Nanobody swaps against a HicA family toxin

The target is an addiction module toxin of the HicA family from Candidatus Atribacteria bacterium HGW-Atribacteria-1.

Target sequence: MSKYPIISGKRLIKALLKEGYIVYKGRRGKLGKGSHVSMKHPNNNRIITIVPNTSKDITKGLLATIRRQLNLSKEEFIKILSNS

Starting nanobody, numbered sequentially along the chain: QVQLVESGGGSVQPGESLRLSCQASGRNASLDAMAWYRQAPGKQRELVARIAYRGSTDYGDSAWGRFTISRDNTRNTVYLQMTSLNVEDTAVYYCNGFHYDEDDDDPFHEYWGRGTQVTVSS

Predicted starting complex, target first:
């Protein structure tokens, strides 16, 4: 049984960027200045998530929510997290 | 500080090919994503292609099917192979790079090259 690794919000953001997800500006045009960062799949605008911009570890519940919003299997998601 | 330096631009005839290169150097030159943008006179800058560190690619509408982006992470270099060029591809092509610094209070860092001219004319 695979468990989610312990990972901070900032490390998750970096792992997703390296995989090709993009950060997008909110309606006000600023990247990542708030407590959360909006991220999307580059080729499917319906695949979006919001990640806490924090050095603190993300709860397992929130990791599962982010995985589902990204339409990823558990195995795919764990591979992305391990490559961070 | 990352510096992006483009090369490979020039003048060609319609139907010909060019390969653009852009090398990142400096601190944190191992960029999380790299891209090519272009801007023709009187037009807005537009995305041509983007490539993530792990190889995932995304193409703008005008480049689909004719251009290929690739990167060599050991050389911190991104390439744009352009084929079947036509006069509408005439533009300044800009290298773009993005680095997320986990240890920086302002972690989003975007870099631009100075651009390289591509001219397609008969």
């Amino acid at each position: 049984m695979s468990k989610y690794p312990i990972i901070s919000g900032k490390r998750l953001i970096k792992a997703l960027l390296k995989e090709g997800y993009i950060v997008y500006k909110g309606r006000r045009g600023k990247l990542g200045k708030g407590s959360h960062v909006s991220m999307k799949h580059p080729n499917n605008n319906r695949i979006i998530t919001i990640v806490p911009n924090t050095s603190k570890d993300i709860t397992k519940g929130l990791l599962a929510t982010i995985r589902r919003q990204l339409n990823l299997s558990k195995e795919e998601f764990i591979k992305i997290l391990s490559n961070s | 500080q990352v510096q992006l330096v483009e090369s490979g631009g020039g003048s060609v005839q319609p139907g010909e090919s060019l390969r653009l290169s852009c090398q990142a150097s400096g601190r944190n030159a191992s960029l999380d994503a790299m891209a090519w943008y272009r801007q023709a006179p009187g037009k807005q800058r537009e995305l041509v292609a983007r490539i993530a560190y792990r190889g995932s690619t995304d193409y703008g509408d005008s480049a689909w099917g004719r251009f290929t982006i690739s990167r060599d992470n050991t050389r911190n270099t991104v390439y744009l192979q352009m084929t079947s060029l036509n006069v509408e591809d005439t533009a300044v092509y800009y290298c773009n790079g993005f680095h997320y610094d986990e240890d920086d209070d302002d972690p989003f860092h975007e870099y631009w090259g100075r651009g390289t001219q591509v001219t397609v004319s008969s």

All structures here are computer models, and every effect on binding is predicted from them rather than measured.

Step 1 swaps R50S in the binder's CDR2. Should the binder carry it, its predicted affinity will fall sharply. R50 lies against target I22, whereas serine makes no steady contact, and binder D58 also loses its packing on target P42. The long arginine may help seat this side of the loop. The starting design remains the incumbent.

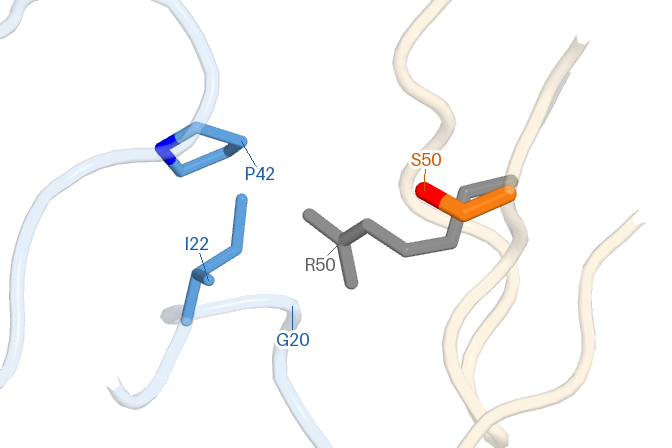
R50S near target G20, I22 and P42, with the old side chain in gray, the new one in orange and target residues in blue. These views use one predicted model apiece and draw its polar contacts as dashes; a bond that most other predictions lack is treated as absent in the text.

Step 2 pairs D58N in CDR2 with F108I in CDR3. The predicted effect on binding is a probable impairment. N58 keeps the packing on target P42 and adds hydrogen bonds to its backbone and to target N43. But where F108 covers target V23, L31, G32 and V37, isoleucine reaches only V23. Binder R54 and E102 also lose packing on target E19 and R11, respectively. Poorer coverage of the nonpolar patch may outweigh the new bonds. Neither swap is kept.

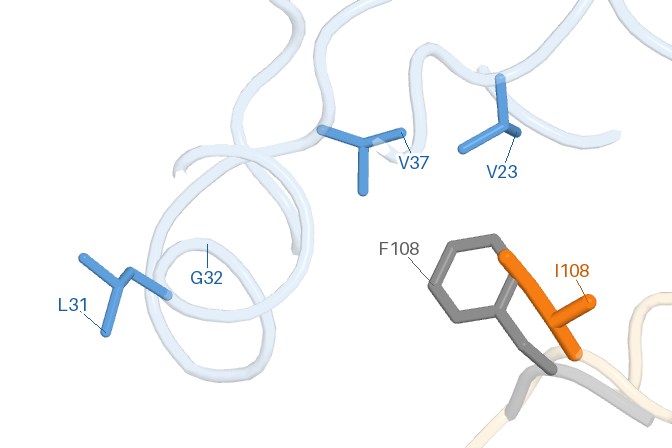
F108I with target V23, L31, G32 and V37.

Step 3 combines R50S, Y53D and F108Y. Predicted affinity after these swaps stands far below that of the incumbent. The original side chains rest on target I22, K18 and the V23 patch, respectively, but the variant cannot be placed reliably, so its contacts are unknown. R50S is costly alone and could account for the drop, leaving the other swaps unjudged. All are discarded.

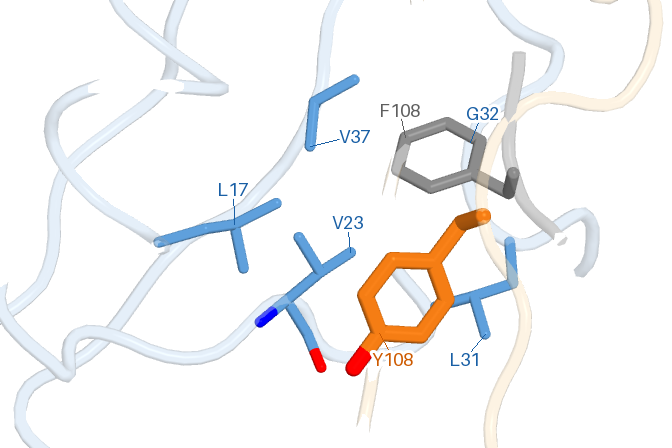
F108Y with target L17, V23, L31, G32 and V37.

Step 4 tries S56N in CDR2. The binder bearing it is predicted to engage the target about as tightly as the incumbent does. Serine only grazes target E19 and G20, while asparagine forms a hydrogen bond to the E19 backbone. A bond at the rim may do little more than replace one to water. S56 stays.

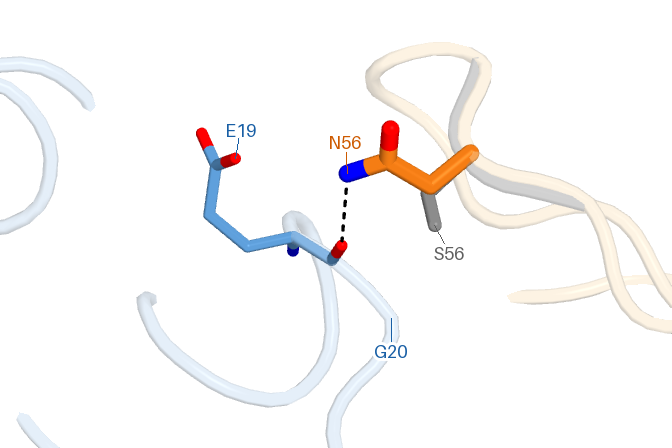
S56N beside target E19 and G20.

Step 5 is Y100F in CDR3. Should the binder carry it, its computed affinity will hold roughly steady. Both rings pack against target K10, I13, K14 and L17, and both residues bond to K14 through their backbone. Only the hydrogen bond to target N53 goes, which suggests that the ring matters more than its hydroxyl. The incumbent is unchanged.

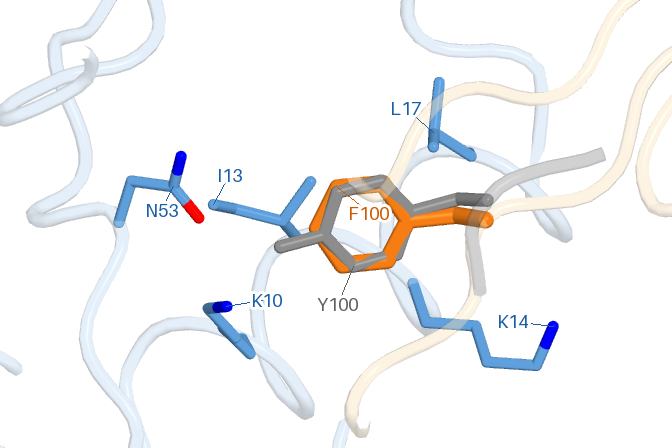
Y100F among target K10, I13, K14, L17 and N53.

Step 6 makes two CDR3 swaps, F98L and F108L. The models call the pair a probable wash. F98 has no steady contact, and L98 just brushes target L17. L108 holds target V23 and L31 but gives up G32 and V37. Either both swaps are mild or a gain at one offsets a loss at the other. The pair is not carried forward.

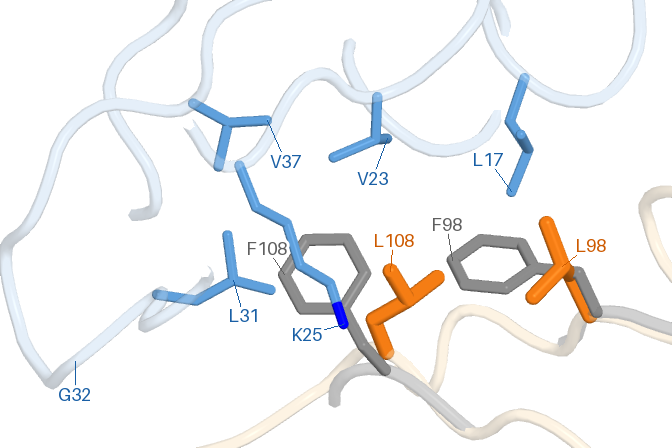
F108L and F98L with target L17, V23, K25, L31, G32 and V37.

Step 7 swaps D32G in CDR1. Predicted affinity afterward stands far below the incumbent's. Binder D32 packs against K14 and K18 on a target helix and forms a salt bridge with K14. With glycine, the model finds no dependable binding arrangement. Losing an acid beside these lysines is a likely cause, though a more flexible loop could contribute. D32 stays.

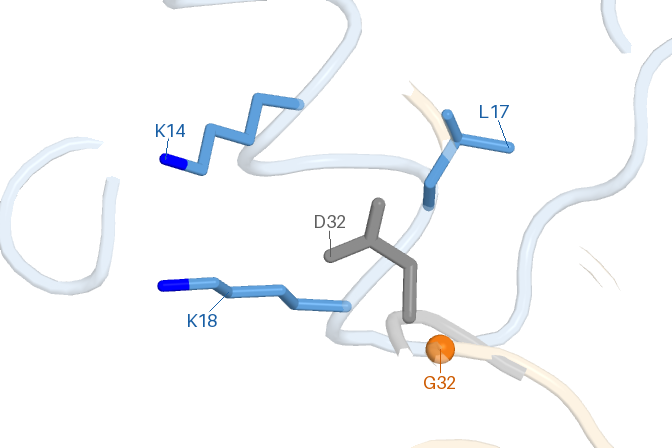
D32G near target K14, L17 and K18.

Step 8 tests D32H at the same position. The binder bearing it is expected to engage the target less tightly than the incumbent does. Histidine still packs on target K14 and K18 but lacks the salt bridge. Binder E102 picks up a bridge to K14 while losing its packing there, and binder Y100 loses its backbone bond to that lysine. Together with the glycine result, this suggests that bulk at position 32 helps but cannot replace negative charge. The swap is dropped.

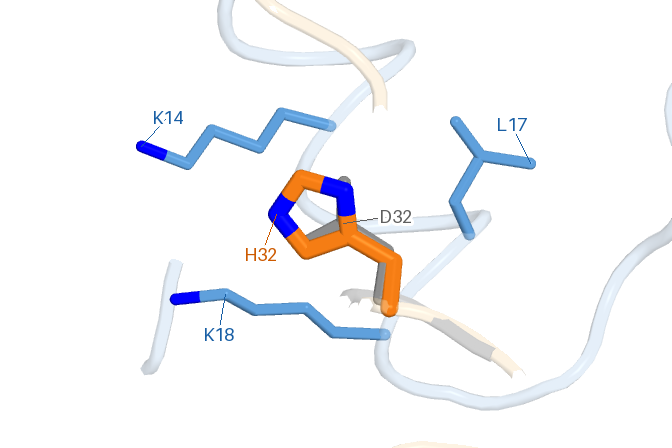
D32H beside target K14, L17 and K18.

Step 9 pairs E102R with F108W, both in CDR3. Should the binder carry them, its predicted affinity will fall. Tryptophan keeps the phenylalanine's contacts and extends to target I13 and L17. Arginine packs on target K10, R11 and K14 as glutamate does, but the salt bridge to R11 becomes a close approach of like charges. That repulsion is the likelier culprit and could mask a benefit from the larger ring. The incumbent stays.

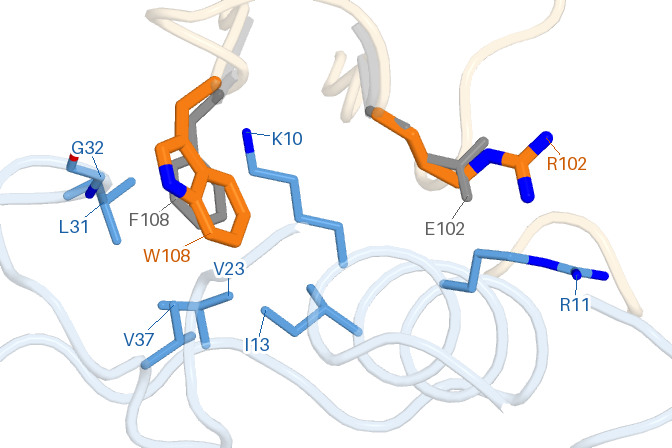
F108W and E102R with target K10, R11, I13, V23, L31, G32 and V37.

Step 10 combines S56A, D58T and F108W. The prediction for this set is a probable improvement. A56 skims target E19 and G20 much as serine does, and T58 trades packing on target P42 for light contact with P42 and N43. W108 lies against target L17, V23 and G32 and donates a hydrogen bond to the G32 backbone, which phenylalanine's ring cannot do.

The indole is a plausible source of the gain, but no variant isolates it. Binder R50 also leaves target I22 here, so that contact alone may not explain the large loss in step 1. All three swaps enter the new incumbent.

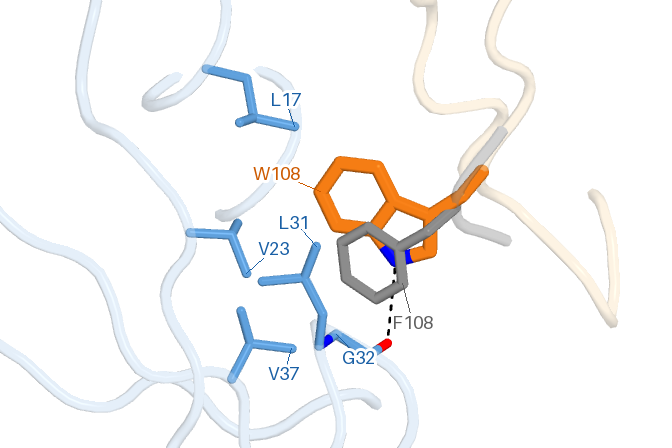
F108W with target L17, V23, L31, G32 and V37.

Step 11 adds A33Q in CDR1 and H99Y in CDR3. Modelled affinity after these swaps stands above that of the incumbent. Neither original residue has a steady target contact. Q33 packs on target L17 and hydrogen-bonds to the backbones of L17 and Y21, while Y99 lightly touches target K14. Binder D32 loses its packing on target K18. Glutamine's reach and amide suit exposed backbone at a helix end, making it the likelier contributor, though the swaps are tested only together. Both are carried forward.

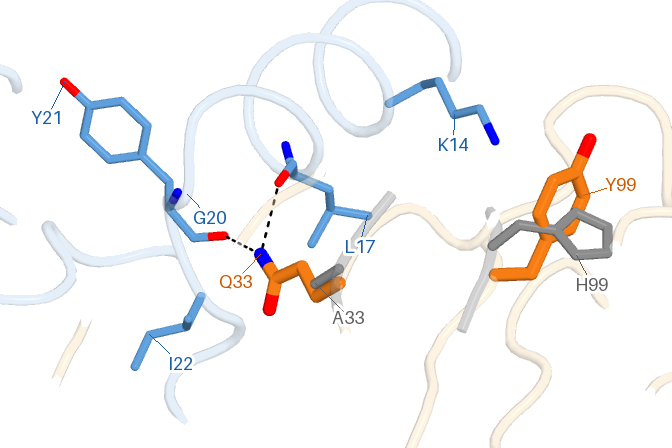
A33Q and H99Y near target K14, L17, G20, Y21 and I22.

Step 12 tries F98L on its own. The binder bearing it is predicted to engage the target more tightly than the incumbent does. In this background F98 packs on target L17, whereas leucine only brushes L17 and L31. Elsewhere, binder E110 gains a salt bridge with target K25. The direct contacts do not explain the gain, but a smaller side chain may let CDR3 settle better around W108. This design becomes the incumbent.

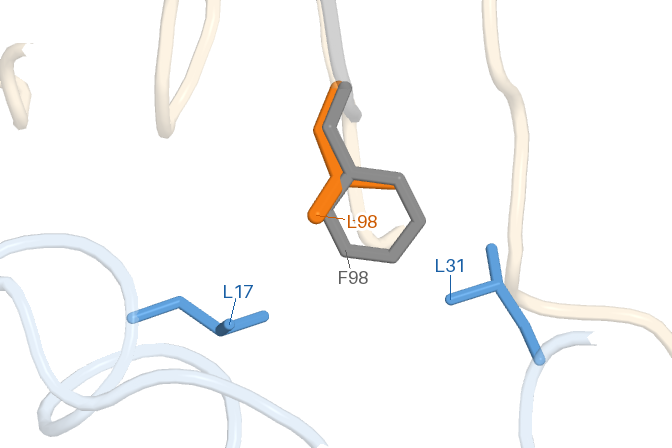
F98L beside target L17 and L31.

Step 13 combines Y100K and D103A in CDR3. Should the binder carry both, its expected affinity will fall steeply. K100 retains packing on target I13 and L17 and the backbone bond to K14, but loses packing on K10 and K14 and the bond to N53. Binder E102 also comes away from target K10. Position 103 has no steady contact either way. The likely problem is replacing a ring with a positive charge among target lysines, although D103A also removes an acid and may share the cost. Both are discarded.

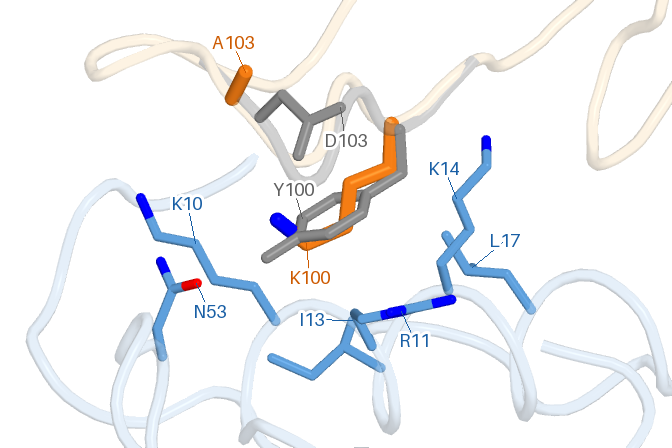
Y100K and D103A with target K10, R11, I13, K14, L17 and N53.

Step 14 swaps R54F in CDR2. In the models it is a probable wash. Phenylalanine preserves the backbone-to-backbone bond with target K18 and the packing on K18, E19 and N83. It loses the salt bridge to E19 and the bond to the N83 backbone, but also removes a positive charge near K18. These effects may cancel, or packing and backbone pairing may be most of what this position supplies. R54 stays.

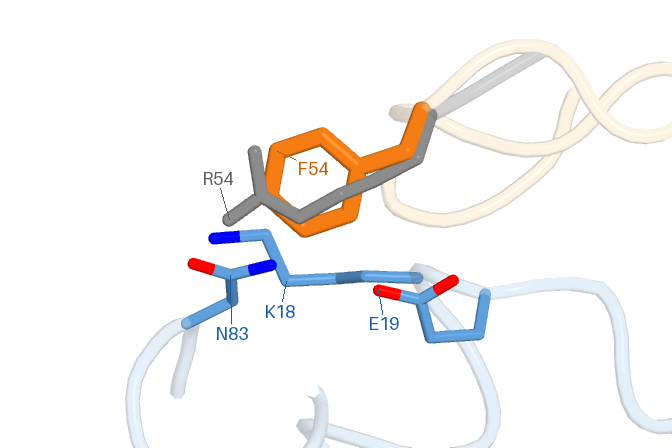
R54F against target K18, E19 and N83.

Step 15 combines A56R and T58P in CDR2 with the reversion L98F. Predicted affinity after the set stands below the incumbent's. In place of alanine's glancing contacts, R56 packs on target E19 and G20, forms a salt bridge and a hydrogen bond with E19, and bonds to target H41. However, binder R54 loses its own bridge to E19, so the charge pair merely changes hands. P58 packs on target P42 but cannot keep threonine's hydrogen bond to its backbone. Binder T57 loses its bond to target N43, and binder R50 its regained contact with target I22.

F98 again packs on target L17, undoing the gain of step 12. That reversion could explain the decline, and proline may also disturb CDR2. None of the swaps is kept.

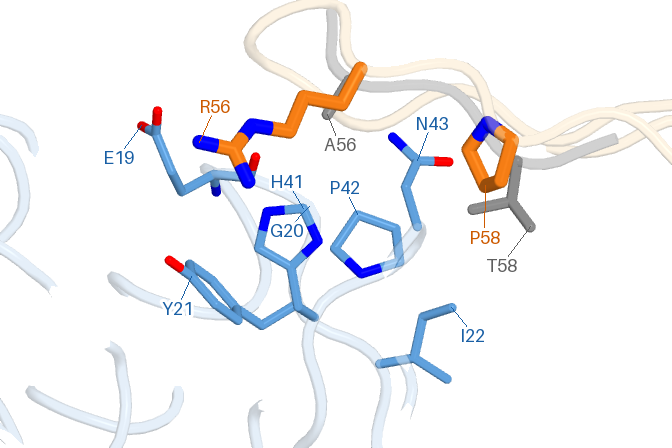
A56R and T58P with target E19, G20, Y21, I22, H41, P42 and N43.

Step 16 makes D32E, T57N and W108V. The binder bearing them is computed to engage the target less tightly than the incumbent does. E32 keeps the salt bridge to target K14 and adds packing on L17, and N57 keeps the backbone bond to target N43. In the incumbent, W108 spans target I13, L17, V23, L31 and V37 and bonds to the G32 backbone, whereas valine reaches only L31. Binder T58 shifts its bond from target P42 to N43, and the contacts of binder R50 with target I22 and binder E110 with target K25 disappear. Uncovering the nonpolar patch seems the main cost. The incumbent stays.

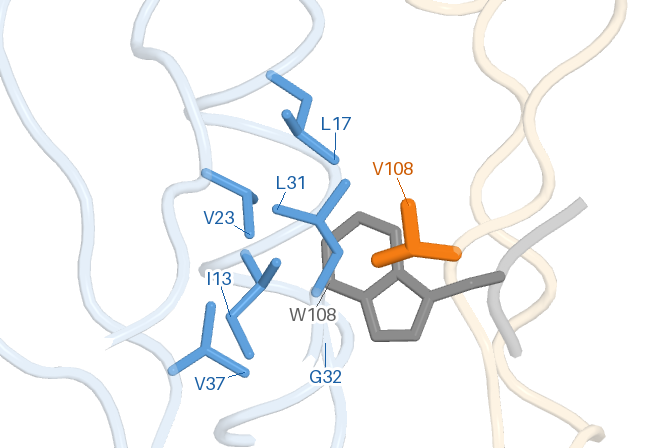
W108V with target I13, L17, V23, L31, G32 and V37.

Step 17 pairs T58D with W108I. Should the binder carry them, its predicted affinity will fall a long way. D58 exchanges the bond to target P42 for packing on I22 and a salt bridge with K40, a target lysine that binder R50 now also approaches, with like charge. I108 touches only target L31 and G32. Binder D32 gains packing on target L17, but binder Q33 loses its hold on L17 and Y21 and bonds to the V23 backbone instead. The interface appears to shift, perhaps because the indole is gone, though the two swaps cannot be separated. Both are dropped.

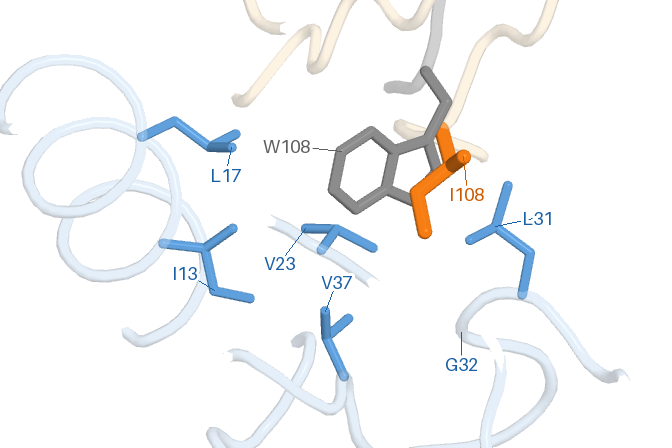
W108I with target I13, L17, V23, L31, G32 and V37.

The best design overall is the incumbent from step 12, carrying A33Q, S56A, D58T, F98L, H99Y and F108W. Its interface is modelled with confidence, and it is predicted to bind far better than the starting nanobody.

Final sequence: QVQLVESGGGSVQPGESLRLSCQASGRNASLDQMAWYRQAPGKQRELVARIAYRGATTYGDSAWGRFTISRDNTRNTVYLQMTSLNVEDTAVYYCNGLYYDEDDDDPWHEYWGRGTQVTVSS

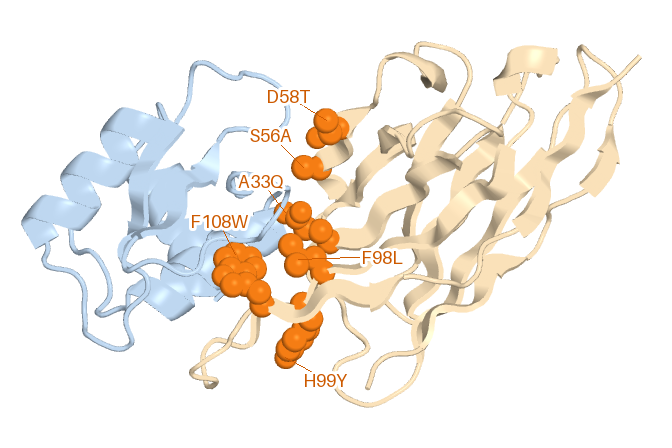
The whole final complex, with the target in pale blue, the binder in pale orange and side chains that differ from the start as orange spheres.

Against this target, the predictions favor a binder that covers the nonpolar patch of I13, L17, V23, L31 and V37 while complementing the positive charges beside it. Tryptophan at binder 108 suits the patch and can bond to the target G32 backbone, and leucine is favored over phenylalanine alongside it at 98. Binder 100 does well with an aromatic ring, tyrosine or phenylalanine, against the target helix. Acids at binder 32, 102 and 110 face target K14, R11 and K25, respectively, with the clearest evidence at 32.

The models also favor keeping arginine at binder 50. Glutamine at 33 and threonine at 58 offer hydrogen bonds to target backbone, though each arrives with other swaps. Position 54 accepts arginine or phenylalanine, and 56 tolerates small or polar residues. The changes to avoid, on these predictions, are shrinking 50 to serine, removing the acid at 32, placing positive charge at 100 or 102, and putting valine or isoleucine at 108, with the last two lessons inferred from combined swaps.